Design review of a nanobody against ParE

The surface covered by this nanobody was a mostly helical face of the plasmid stabilization system protein ParE, from Candidatus Kentron sp. DK. Leucines, tyrosines and a methionine lay there among lysines and arginines, with a strand adjoining the helices.

Target sequence: MMAKLYFTERYKRDLLRIYKTSLRDFGYGTAQKTMRQIRAVEARLREDELIGKTDPEHHSHRFSFVSIRNSQKLFFEKDGDVIYMVTAGHDHRNWKVLLKGLERYTDEQISKSKR

Starting nanobody (VHH): EVQLVESGGGLVQPGGSLRLSCAASGRTSSVEVMAWFRQAPGQEREFVAGIFLSEGEKLYADSVRGRFTNSRDNSKNTLYLQMNSLRAEDTAVYYCAAIDVLDVSYDSPDPPLEYWGQGTLVTVSS

This is the structural model for those sequences.
């Protein structure tokens, strides 16, 4: 059974930022590789081949994540058969603060998707 | 679906100039990057220049920086590559590309992130 992915506006902006930063700093090949890795994780989440993890101490009690080795973390929340992609980024010193700040936003995005 | 048509290729002397055009049509509203690539015989396709469409930032490969200028007509979906001080090593087929970084509407394991034109040949005689 395939899940439906919902891409929040924040997540979309994060992916674009990741692509632009990678292209500028490391070149086209690296940018394409990074995006292929992200898309592969999204596909595995859609196909229920990945569950993700939580890290309440360093991240969030609420949001699950998948780490791409030596690259990006992808944060999401499952709500029924929908997986909400919330944010993405490279290793942050303050994931816990950022993710706490995204809880209300995520509630709003979930509510918007159901209207 | 994005369609790209390059034009402006031709034969030019070393030190000369040439301007390539790329007309984009179709569903272009989701395209985030437009870029030029080139491929010389026996070589892999390489990045030449790119433009981030939302903010207009331009990027160049080191081999062309200072000689090539990438630009876009914001009232038209047309990408330009002004090539100055051309050298024999610039000889290649030049391709325009449109990149939909955020294309998330796929049911296939091989998602199309890039749209390519047919290419236009640039020959620098030496």
């Amino acid at each position: 059974m395939m899940a439906k992915l919902y891409f929040t506006e924040r997540y979309k902006r994060d992916l674009l930022r990741i692509y632009k930063t990678s292209l500028r700093d490391f070149g086209y090949g690296t940018a394409q590789k990074t995006m292929r890795q992200i898309r592969a994780v999204e596909a595995r989440l859609r196909e229920d081949e990945l569950i993700g993890k939580t890290d309440p101490e360093h991240h969030s009690h609420r949001f699950s994540f998948v780490s791409i080795r030596n690259s990006q973390k992808l944060f999401f929340e499952k709500d029924g058969d929908v997986i909400y992609m919330v944010t993405a980024g490279h290793d942050h010193r303050n994931w816990k603060v950022l993710l706490k700040g995204l809880e209300r936003y995520t509630d709003e995005q979930i509510s918007k998707s159901k209207r | 679906e994005v369609q790209l048509v390059e034009s402006g290729g031709g034969l030019v002397q070393p030190g000369g100039s040439l301007r390539l055009s790329c007309a984009a049509s179709g569903r272009t509203s989701s395209v985030e990057v437009m870029a030029w690539f080139r491929q010389a015989p026996g070589q892999e396709r390489e990045f030449v220049a790119g433009i981030f469409l939302s903010e207009g930032e331009k990027l160049y490969a080191d081999s062309v920086r200072g000689r090539f200028t990438n630009s876009r007509d914001n009232s038209k979906n047309t990408l330009y590559l002004q090539m100055n001080s051309l050298r024999a090593e610039d000889t290649a087929v030049y391709y325009c590309a449109a990149i939909d970084v955020l294309d998330v509407s796929y049911d296939s394991p091989d998602p199309p992130l890039e749209y390519w034109g047919q290419g236009t040949l640039v020959t620098v005689s030496s």

Every structure and effect on binding described here came from a computational prediction of the interface, and none was measured. Residues are numbered sequentially along each chain, without an antibody numbering scheme.

At the start, the binder's CDR2 loop covered target Lys20, Leu23 and Arg24, and CDR1 touched target Leu16. CDR3 reached target residues including Phe7, Tyr19 and Gln32, while framework Phe37 and Phe47 rested against target Tyr28.

1. Pro109→Gly changed a CDR3 residue that had no consistent contact with the target. Predicted binding was improved, and the mutation was carried forward. The glycine only grazed target Arg39, which hardly explained the gain; removing proline's backbone constraint may have let the loop settle more comfortably.

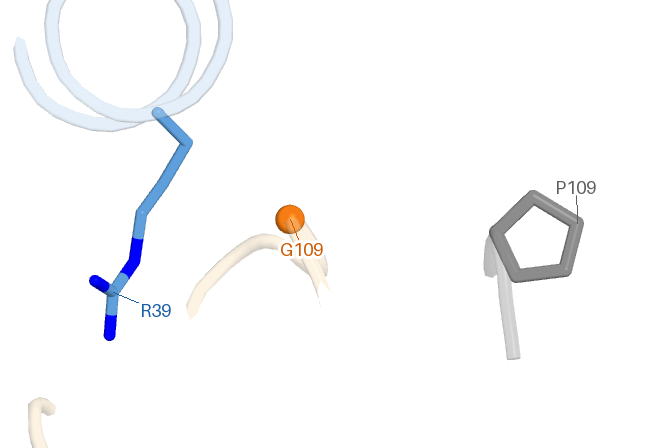
Pro109→Gly near target Arg39, with the old binder laid onto the new pose, the old side chain gray, the new residue orange and the target blue. Only one of the repeated predictions is pictured each time, with dashes for its possible hydrogen bonds; the discussion ignores those that don't recur across predictions.

2. Phe52→Tyr/Glu57→Lys/Pro112→Val altered CDR2 and CDR3. Phe52 had lain against target Lys20 and Leu23, Glu57 had formed a salt bridge with target Arg24, and Pro112 had touched target Met35. The variant came out far behind the best design so far in the prediction. No reliable pose emerged. A lysine facing this positive patch was a plausible cause, although the mutations were not separated.

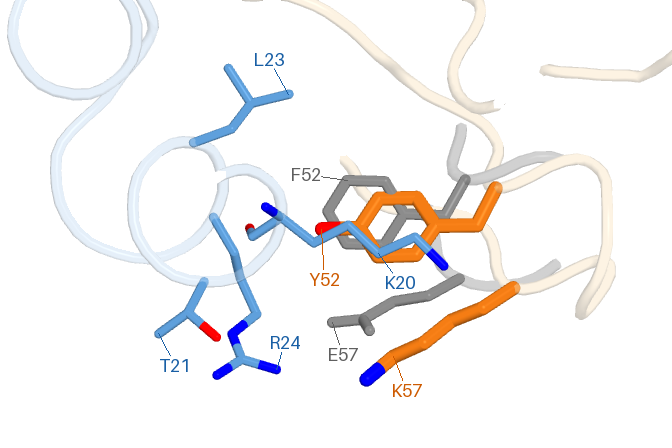
Phe52→Tyr/Glu57→Lys with target Lys20, Thr21, Leu23 and Arg24.

3. Leu59→Asn replaced a CDR2 side chain that rested on target Leu23 and Arg24. Predicted binding was greatly reduced, and leucine stayed. The binder could not be placed with confidence. In this sequence context, a shorter, polar side chain probably gave up nonpolar contact that the rest of the interface could not make good.

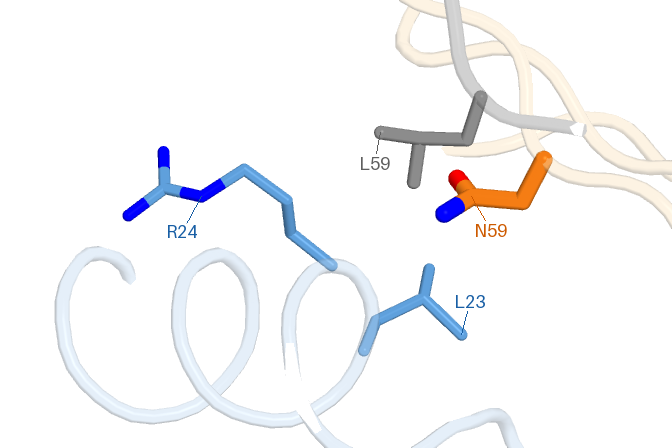
Leu59→Asn beside target Leu23 and Arg24.

4. Phe52→Gly removed the CDR2 ring that covered target Lys20 and Leu23. The result was expected to be a much weaker binder and was dropped. Its pose was uncertain. The ring likely supplied important hydrophobic contact with the leucine and the lysine's hydrocarbon stem, and glycine may also have loosened the loop.

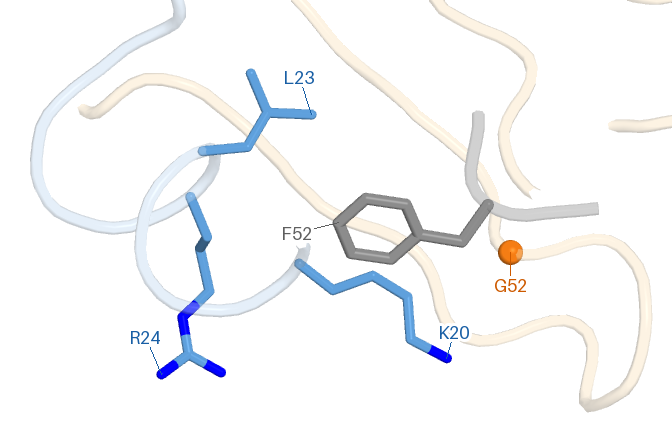
Phe52→Gly with target Lys20, Leu23 and Arg24.

5. Val101→Leu/Tyr106→Gly/Gly109→Arg lay entirely within CDR3. Valine had contacted target Leu16 and Tyr19, tyrosine had met target Phe7, and glycine had brushed target Arg39. The combination came out behind in the prediction and was not kept. Leu101 added target Met35, Gly106 grazed target Arg46, and Arg109 found no lasting partner. The pose shifted, and binder Glu57 moved its salt bridge from target Arg24 to Lys20. Losing the ring or adding positive charge near target arginines may have outweighed the new contacts.

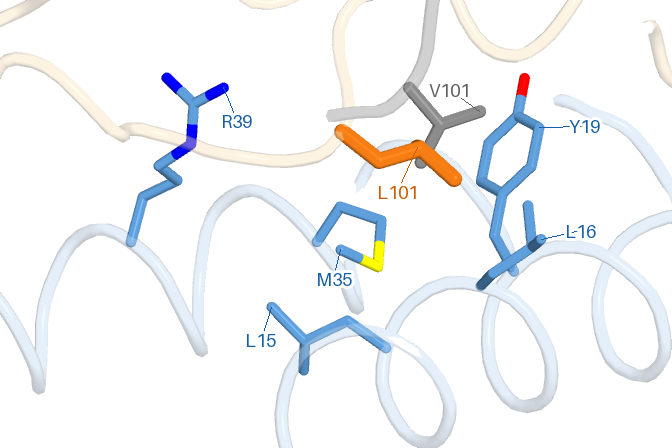
Val101→Leu among target Leu15, Leu16, Tyr19, Met35 and Arg39.

6. Ile99→Asn put an amide at a CDR3 position that had leaned on target Tyr19. Predicted binding fell sharply, so isoleucine was retained. There was no dependable pose to inspect, but this lone mutation suggested that the target's aromatic ring was better served by a hydrophobic neighbour than by one needing hydrogen bonds.

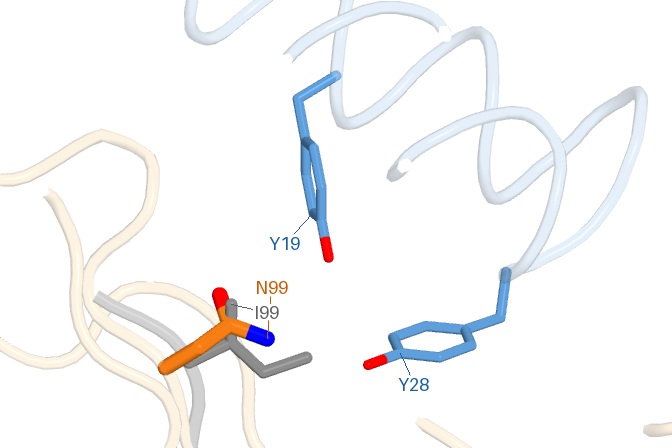
Ile99→Asn near target Tyr19 and Tyr28, with the variant laid onto the earlier design's pose.

7. Phe52→Leu/Tyr106→Arg/Ser108→Gly exchanged the ring on target Lys20 and Leu23, the ring on target Phe7, and a CDR3 serine without a regular contact. A weaker binder was predicted, and the set was discarded. Leu52 held only target Lys20, although binder Val33 picked up target Leu23. Arg106 had no stable contact, and Gly108 skimmed target Arg46. Reduced aromatic coverage was a likely cost.

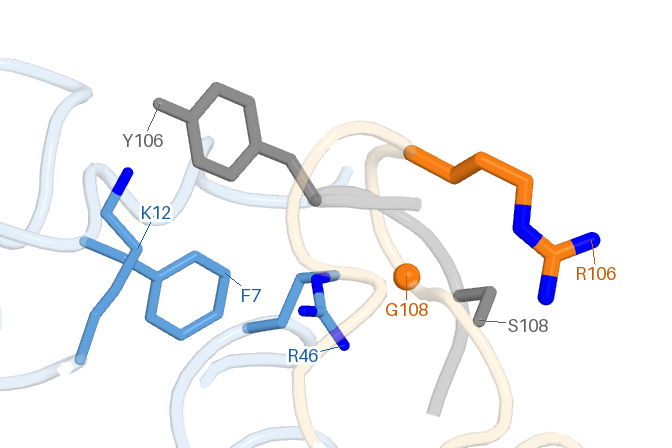
Tyr106→Arg/Ser108→Gly with target Phe7, Lys12 and Arg46.

8. Glu55→Asp shortened a CDR2 acid that both lay along target Lys20 and formed a salt bridge with it. Predicted binding was reduced, and the mutation was set aside. Asp55 kept the bridge, and binder Glu57 gained one to the same lysine. The packing of the longer side chain was lost, however, which may have mattered in this background.

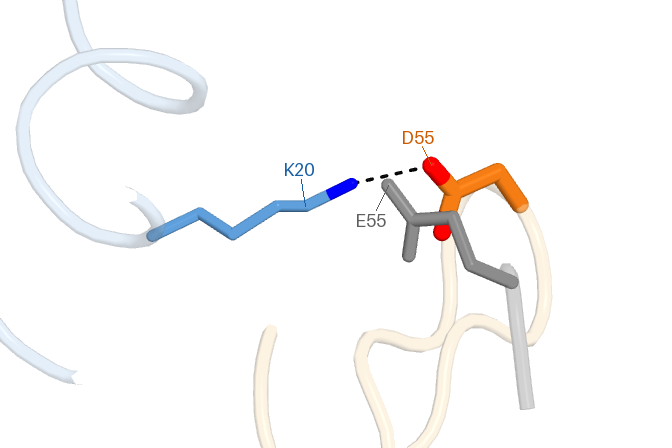
Glu55→Asp beside target Lys20.

9. Leu59→Ile/Leu102→Ile/Val104→Ala reshaped aliphatic side chains. Leu59 had touched target Leu23 and Arg24; in CDR3, Leu102 had covered target Lys12, Leu15 and Leu16, and Val104 had just reached target Arg39. The variant trailed the best design so far in the prediction. Both isoleucines kept their predecessors' partners, Ala104 made no steady contact, and binder Phe47 gained target Leu23. These contacts did not readily explain the decline.

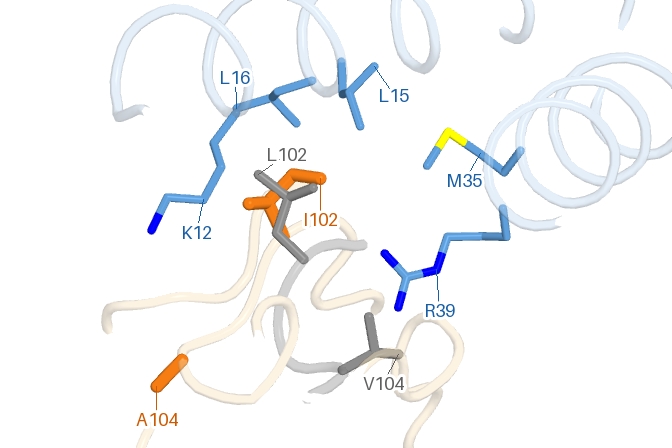
Leu102→Ile/Val104→Ala with target Lys12, Leu15, Leu16, Met35 and Arg39.

10. Phe52→Ile/Leu59→Glu/Ile99→Leu changed residues that together covered target Tyr19, Lys20, Leu23 and Arg24. The prediction put this variant far behind, and it was abandoned. No trustworthy pose was found. Removing the ring, placing a charge by target Leu23 and altering the branching at position 99 could each have disturbed the hydrophobic fit.

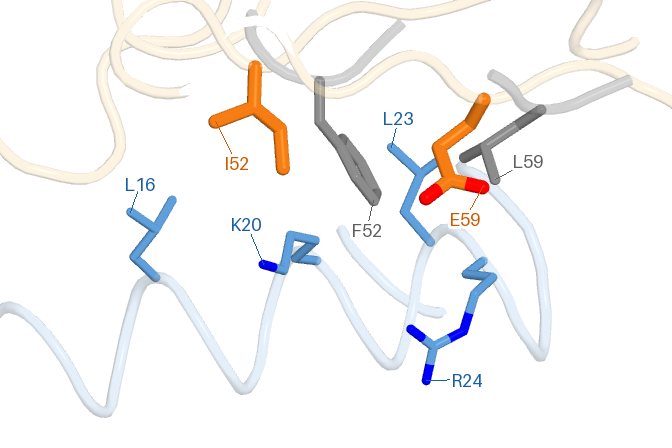
Phe52→Ile/Leu59→Glu with target Leu16, Lys20, Leu23 and Arg24.

11. Phe52→Lys/Ile99→Phe/Tyr106→Ile replaced, in order, the partners of target Lys20 and Leu23, of Tyr19, and of Phe7. Much weaker binding was predicted, and none of the mutations was kept. The binder's placement was unresolved. Charge repulsion from target Lys20 or crowding by the new ring might have contributed.

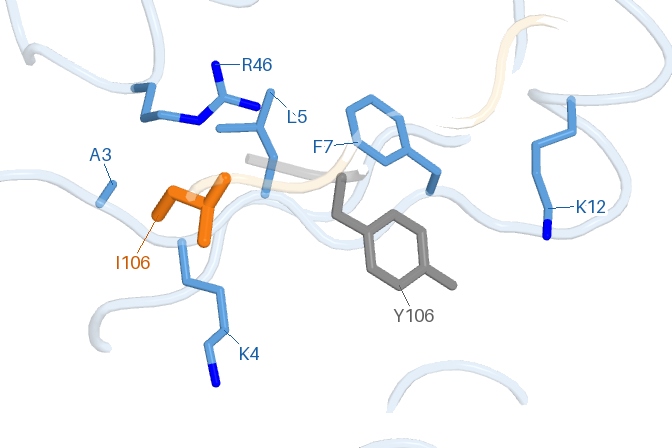
Tyr106→Ile near target Leu5, Phe7, Lys12 and Arg46, with the variant laid onto the earlier design's pose.

12. Glu57→Tyr/Leu59→Asp/Glu114→Leu redistributed the binder's acids. Glu57 had paired with target Arg24, Leu59 had met target Leu23 and Arg24, and CDR3 Glu114 had hydrogen-bonded to target Tyr28 and Gln32. Predicted binding dropped steeply, leaving the best design so far in place. Without a reliable pose the cause remained open, but leucine could not reproduce glutamate's hydrogen bonds, and aspartate seemed ill suited to target Leu23.

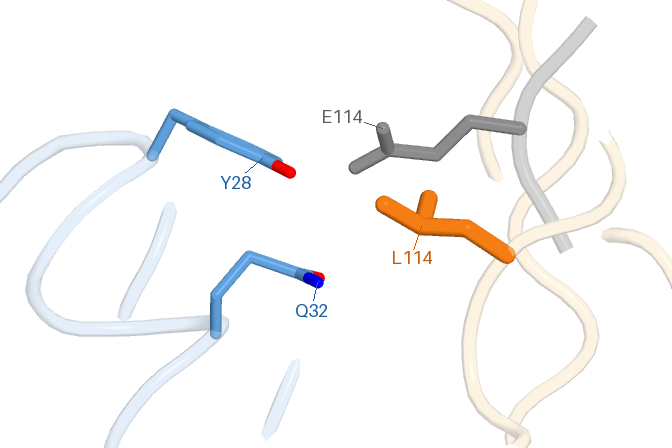
Glu114→Leu beside target Tyr28 and Gln32.

13. Val33→Leu/Asp103→Asn/Pro111→Ile involved a CDR1 valine on target Tyr19 and two CDR3 residues with no persistent target contact. This variant came out far ahead in the prediction and became the best design so far. Leu33 stayed on Tyr19, and Asn103 lightly touched target Arg39. Ile111 lay against target Met35, Arg36 and Arg39, with a backbone hydrogen bond to Arg36. Elsewhere, binder Phe47 gained target Leu23 and binder Phe52 gained target Tyr19, while binder Tyr106 left target Phe7. The new foothold at position 111 was a plausible explanation, since isoleucine suits methionine and arginine stems, but no trial isolated it.

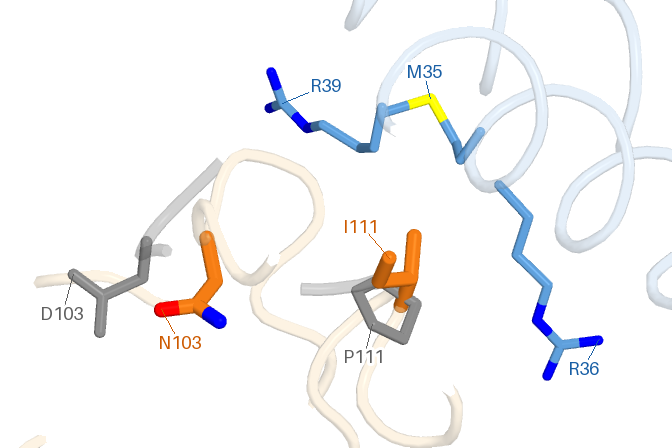
Pro111→Ile/Asp103→Asn with target Met35, Arg36 and Arg39.

14. Glu55→Asp/Leu59→Asn/Val101→Ile changed the acid paired with target Lys20, the leucine on target Leu23 and Arg24, and the valine now touching target Leu16, Tyr19 and Met35. The result was expected to be a stronger binder, and all three mutations were carried forward. Asp55 kept the salt bridge, Asn59 touched only Leu23, and Ile101 kept the valine's partners. Binder Ile111 lost target Met35 and its hydrogen bond to Arg36. The larger Ile101 may have filled its hydrophobic site better. Since the other two mutations had each reduced predicted binding when tried alone earlier, their effects probably depended on the surrounding sequence or were offset here.

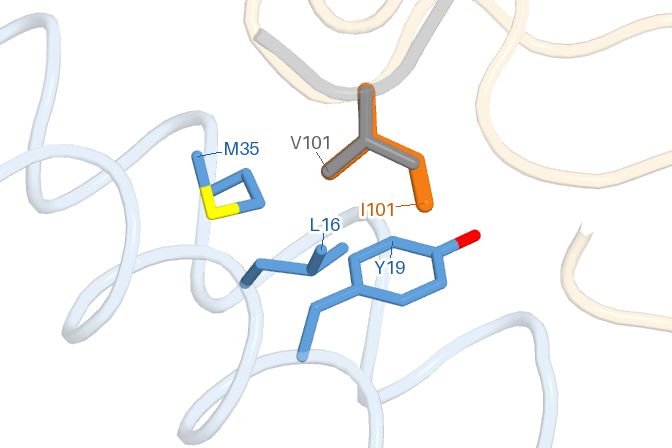
Val101→Ile among target Leu16, Tyr19 and Met35.

15. Glu57→Asp/Pro112→Val/Glu114→Ala altered an acid that now only brushed target Lys20, a proline on target Gln32 and Met35, and the hydrogen-bond partner of target Tyr28 and Gln32. Predicted binding was greatly reduced, and the variant was dropped. Asp57 rested on Lys20, Val112 kept only Met35, and Ala114 had no regular contact. Binder Ile101 gained a backbone hydrogen bond to target Arg39 but left Met35, and binder Val104 left target Phe7. Losing the Glu114 hydrogen bonds was a likely contributor.

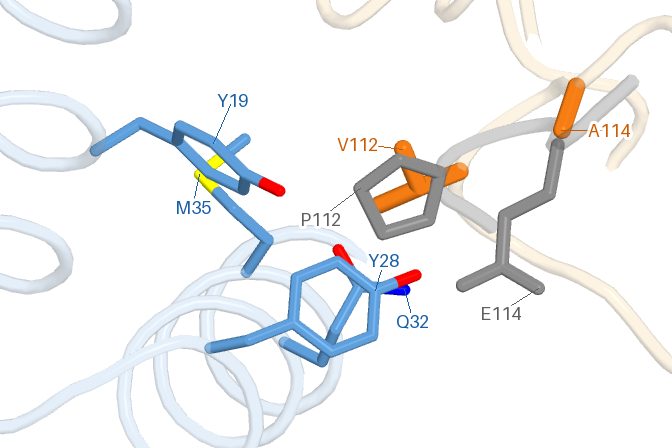
Pro112→Val/Glu114→Ala with target Tyr19, Tyr28, Gln32 and Met35.

16. Asp55→Thr/Ile99→Val/Leu102→Met affected a salt bridge to target Lys20, a contact now made with target Tyr28, and a residue with a backbone hydrogen bond to target Arg39, respectively. The combination fell far behind in the prediction and was not adopted. It yielded no convincing pose. Losing the charge pair and shrinking position 99 were both possible causes.

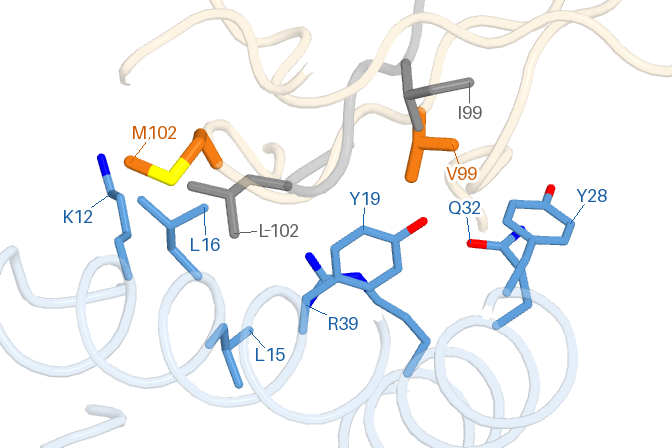
Leu102→Met/Ile99→Val with target Lys12, Leu15, Leu16, Tyr19, Tyr28, Gln32 and Arg39.

17. Leu33→Phe/Phe52→Ser/Tyr106→His spanned all three CDRs. Leu33 had touched target Tyr19, and Phe52 had covered target Leu16, Tyr19, Lys20 and Leu23. Tyr106 had nestled among target Leu5, Arg39, Glu42, Ala43 and Arg46, hydrogen-bonding to Glu42. A far weaker binder was expected, so the set was discarded. In a shifted pose, Phe33 reached target Leu16, Tyr19 and Lys20, Ser52 hydrogen-bonded to Lys20, and His106 merely grazed Arg46. Binder Asp55 lost its salt bridge. The added ring apparently could not compensate for the two that were replaced.

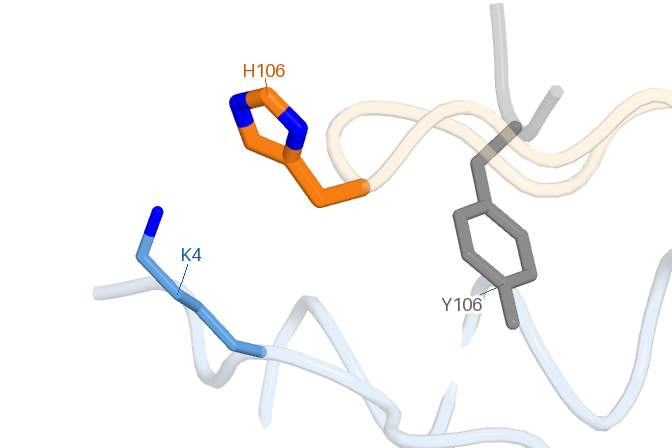
Tyr106→His near target Lys4, with the old binder laid onto the new pose.

18. Leu33→Ser/Ile99→Gly/Leu102→Ile changed the side chains on target Tyr19 and Tyr28 and the residue with a backbone hydrogen bond to target Arg39. Predicted binding was much poorer, and the mutations were not retained. No pose could be assigned confidently. Stripping nonpolar bulk from beside both target tyrosines was the likeliest reason.

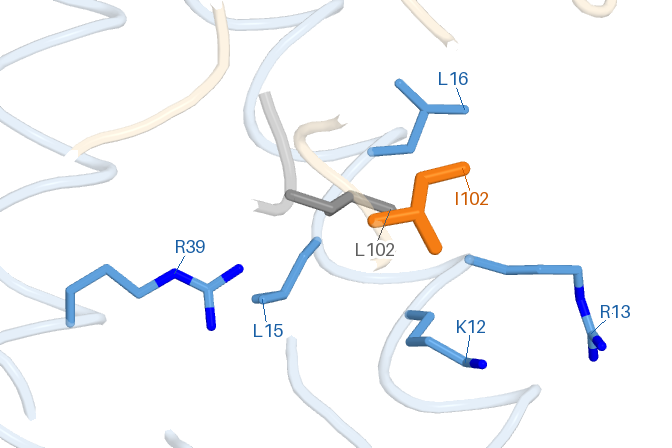
Leu102→Ile with target Lys12, Arg13, Leu15, Leu16 and Arg39.

The best design overall was that of trial 14, which came out far ahead of the start in the prediction and had a confidently modelled interface. It carried Val33→Leu/Glu55→Asp/Leu59→Asn/Val101→Ile/Asp103→Asn/Pro109→Gly/Pro111→Ile.

Final nanobody: EVQLVESGGGLVQPGGSLRLSCAASGRTSSVELMAWFRQAPGQEREFVAGIFLSDGEKNYADSVRGRFTNSRDNSKNTLYLQMNSLRAEDTAVYYCAAIDILNVSYDSGDIPLEYWGQGTLVTVSS

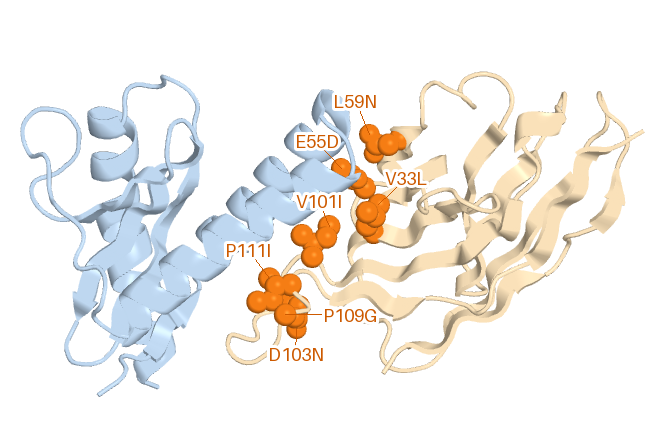
The whole final complex, with the target pale blue, the binder pale orange and the side chains that differ from the start as orange spheres.

The predictions favored a binder that covered target Leu16, Tyr19, Leu23, Tyr28 and Met35 with nonpolar side chains. In the final design these included Phe52, aliphatic Leu33, Ile99 and Ile101, Pro112, and framework Phe37 and Phe47. Single mutations supported phenylalanine at 52, isoleucine at 99 and glycine at 109. Support for Ile111 against target Arg39, and for Tyr106 beside target Glu42 and Arg46, came only from combinations.

Around that core, the favored designs had an acid at binder position 55 for target Lys20 and kept Glu114 for target Tyr28 and Gln32. Binder position 59 depended on context: asparagine appeared in the best design but was costly alone, and both variants with an acid there fared badly. The predictions argued against replacing the binder's rings at 52 and 106, making 99 small or polar, and removing the hydrogen bonds at 114. More tentatively, they disfavored adding lysine or arginine opposite this already positive surface.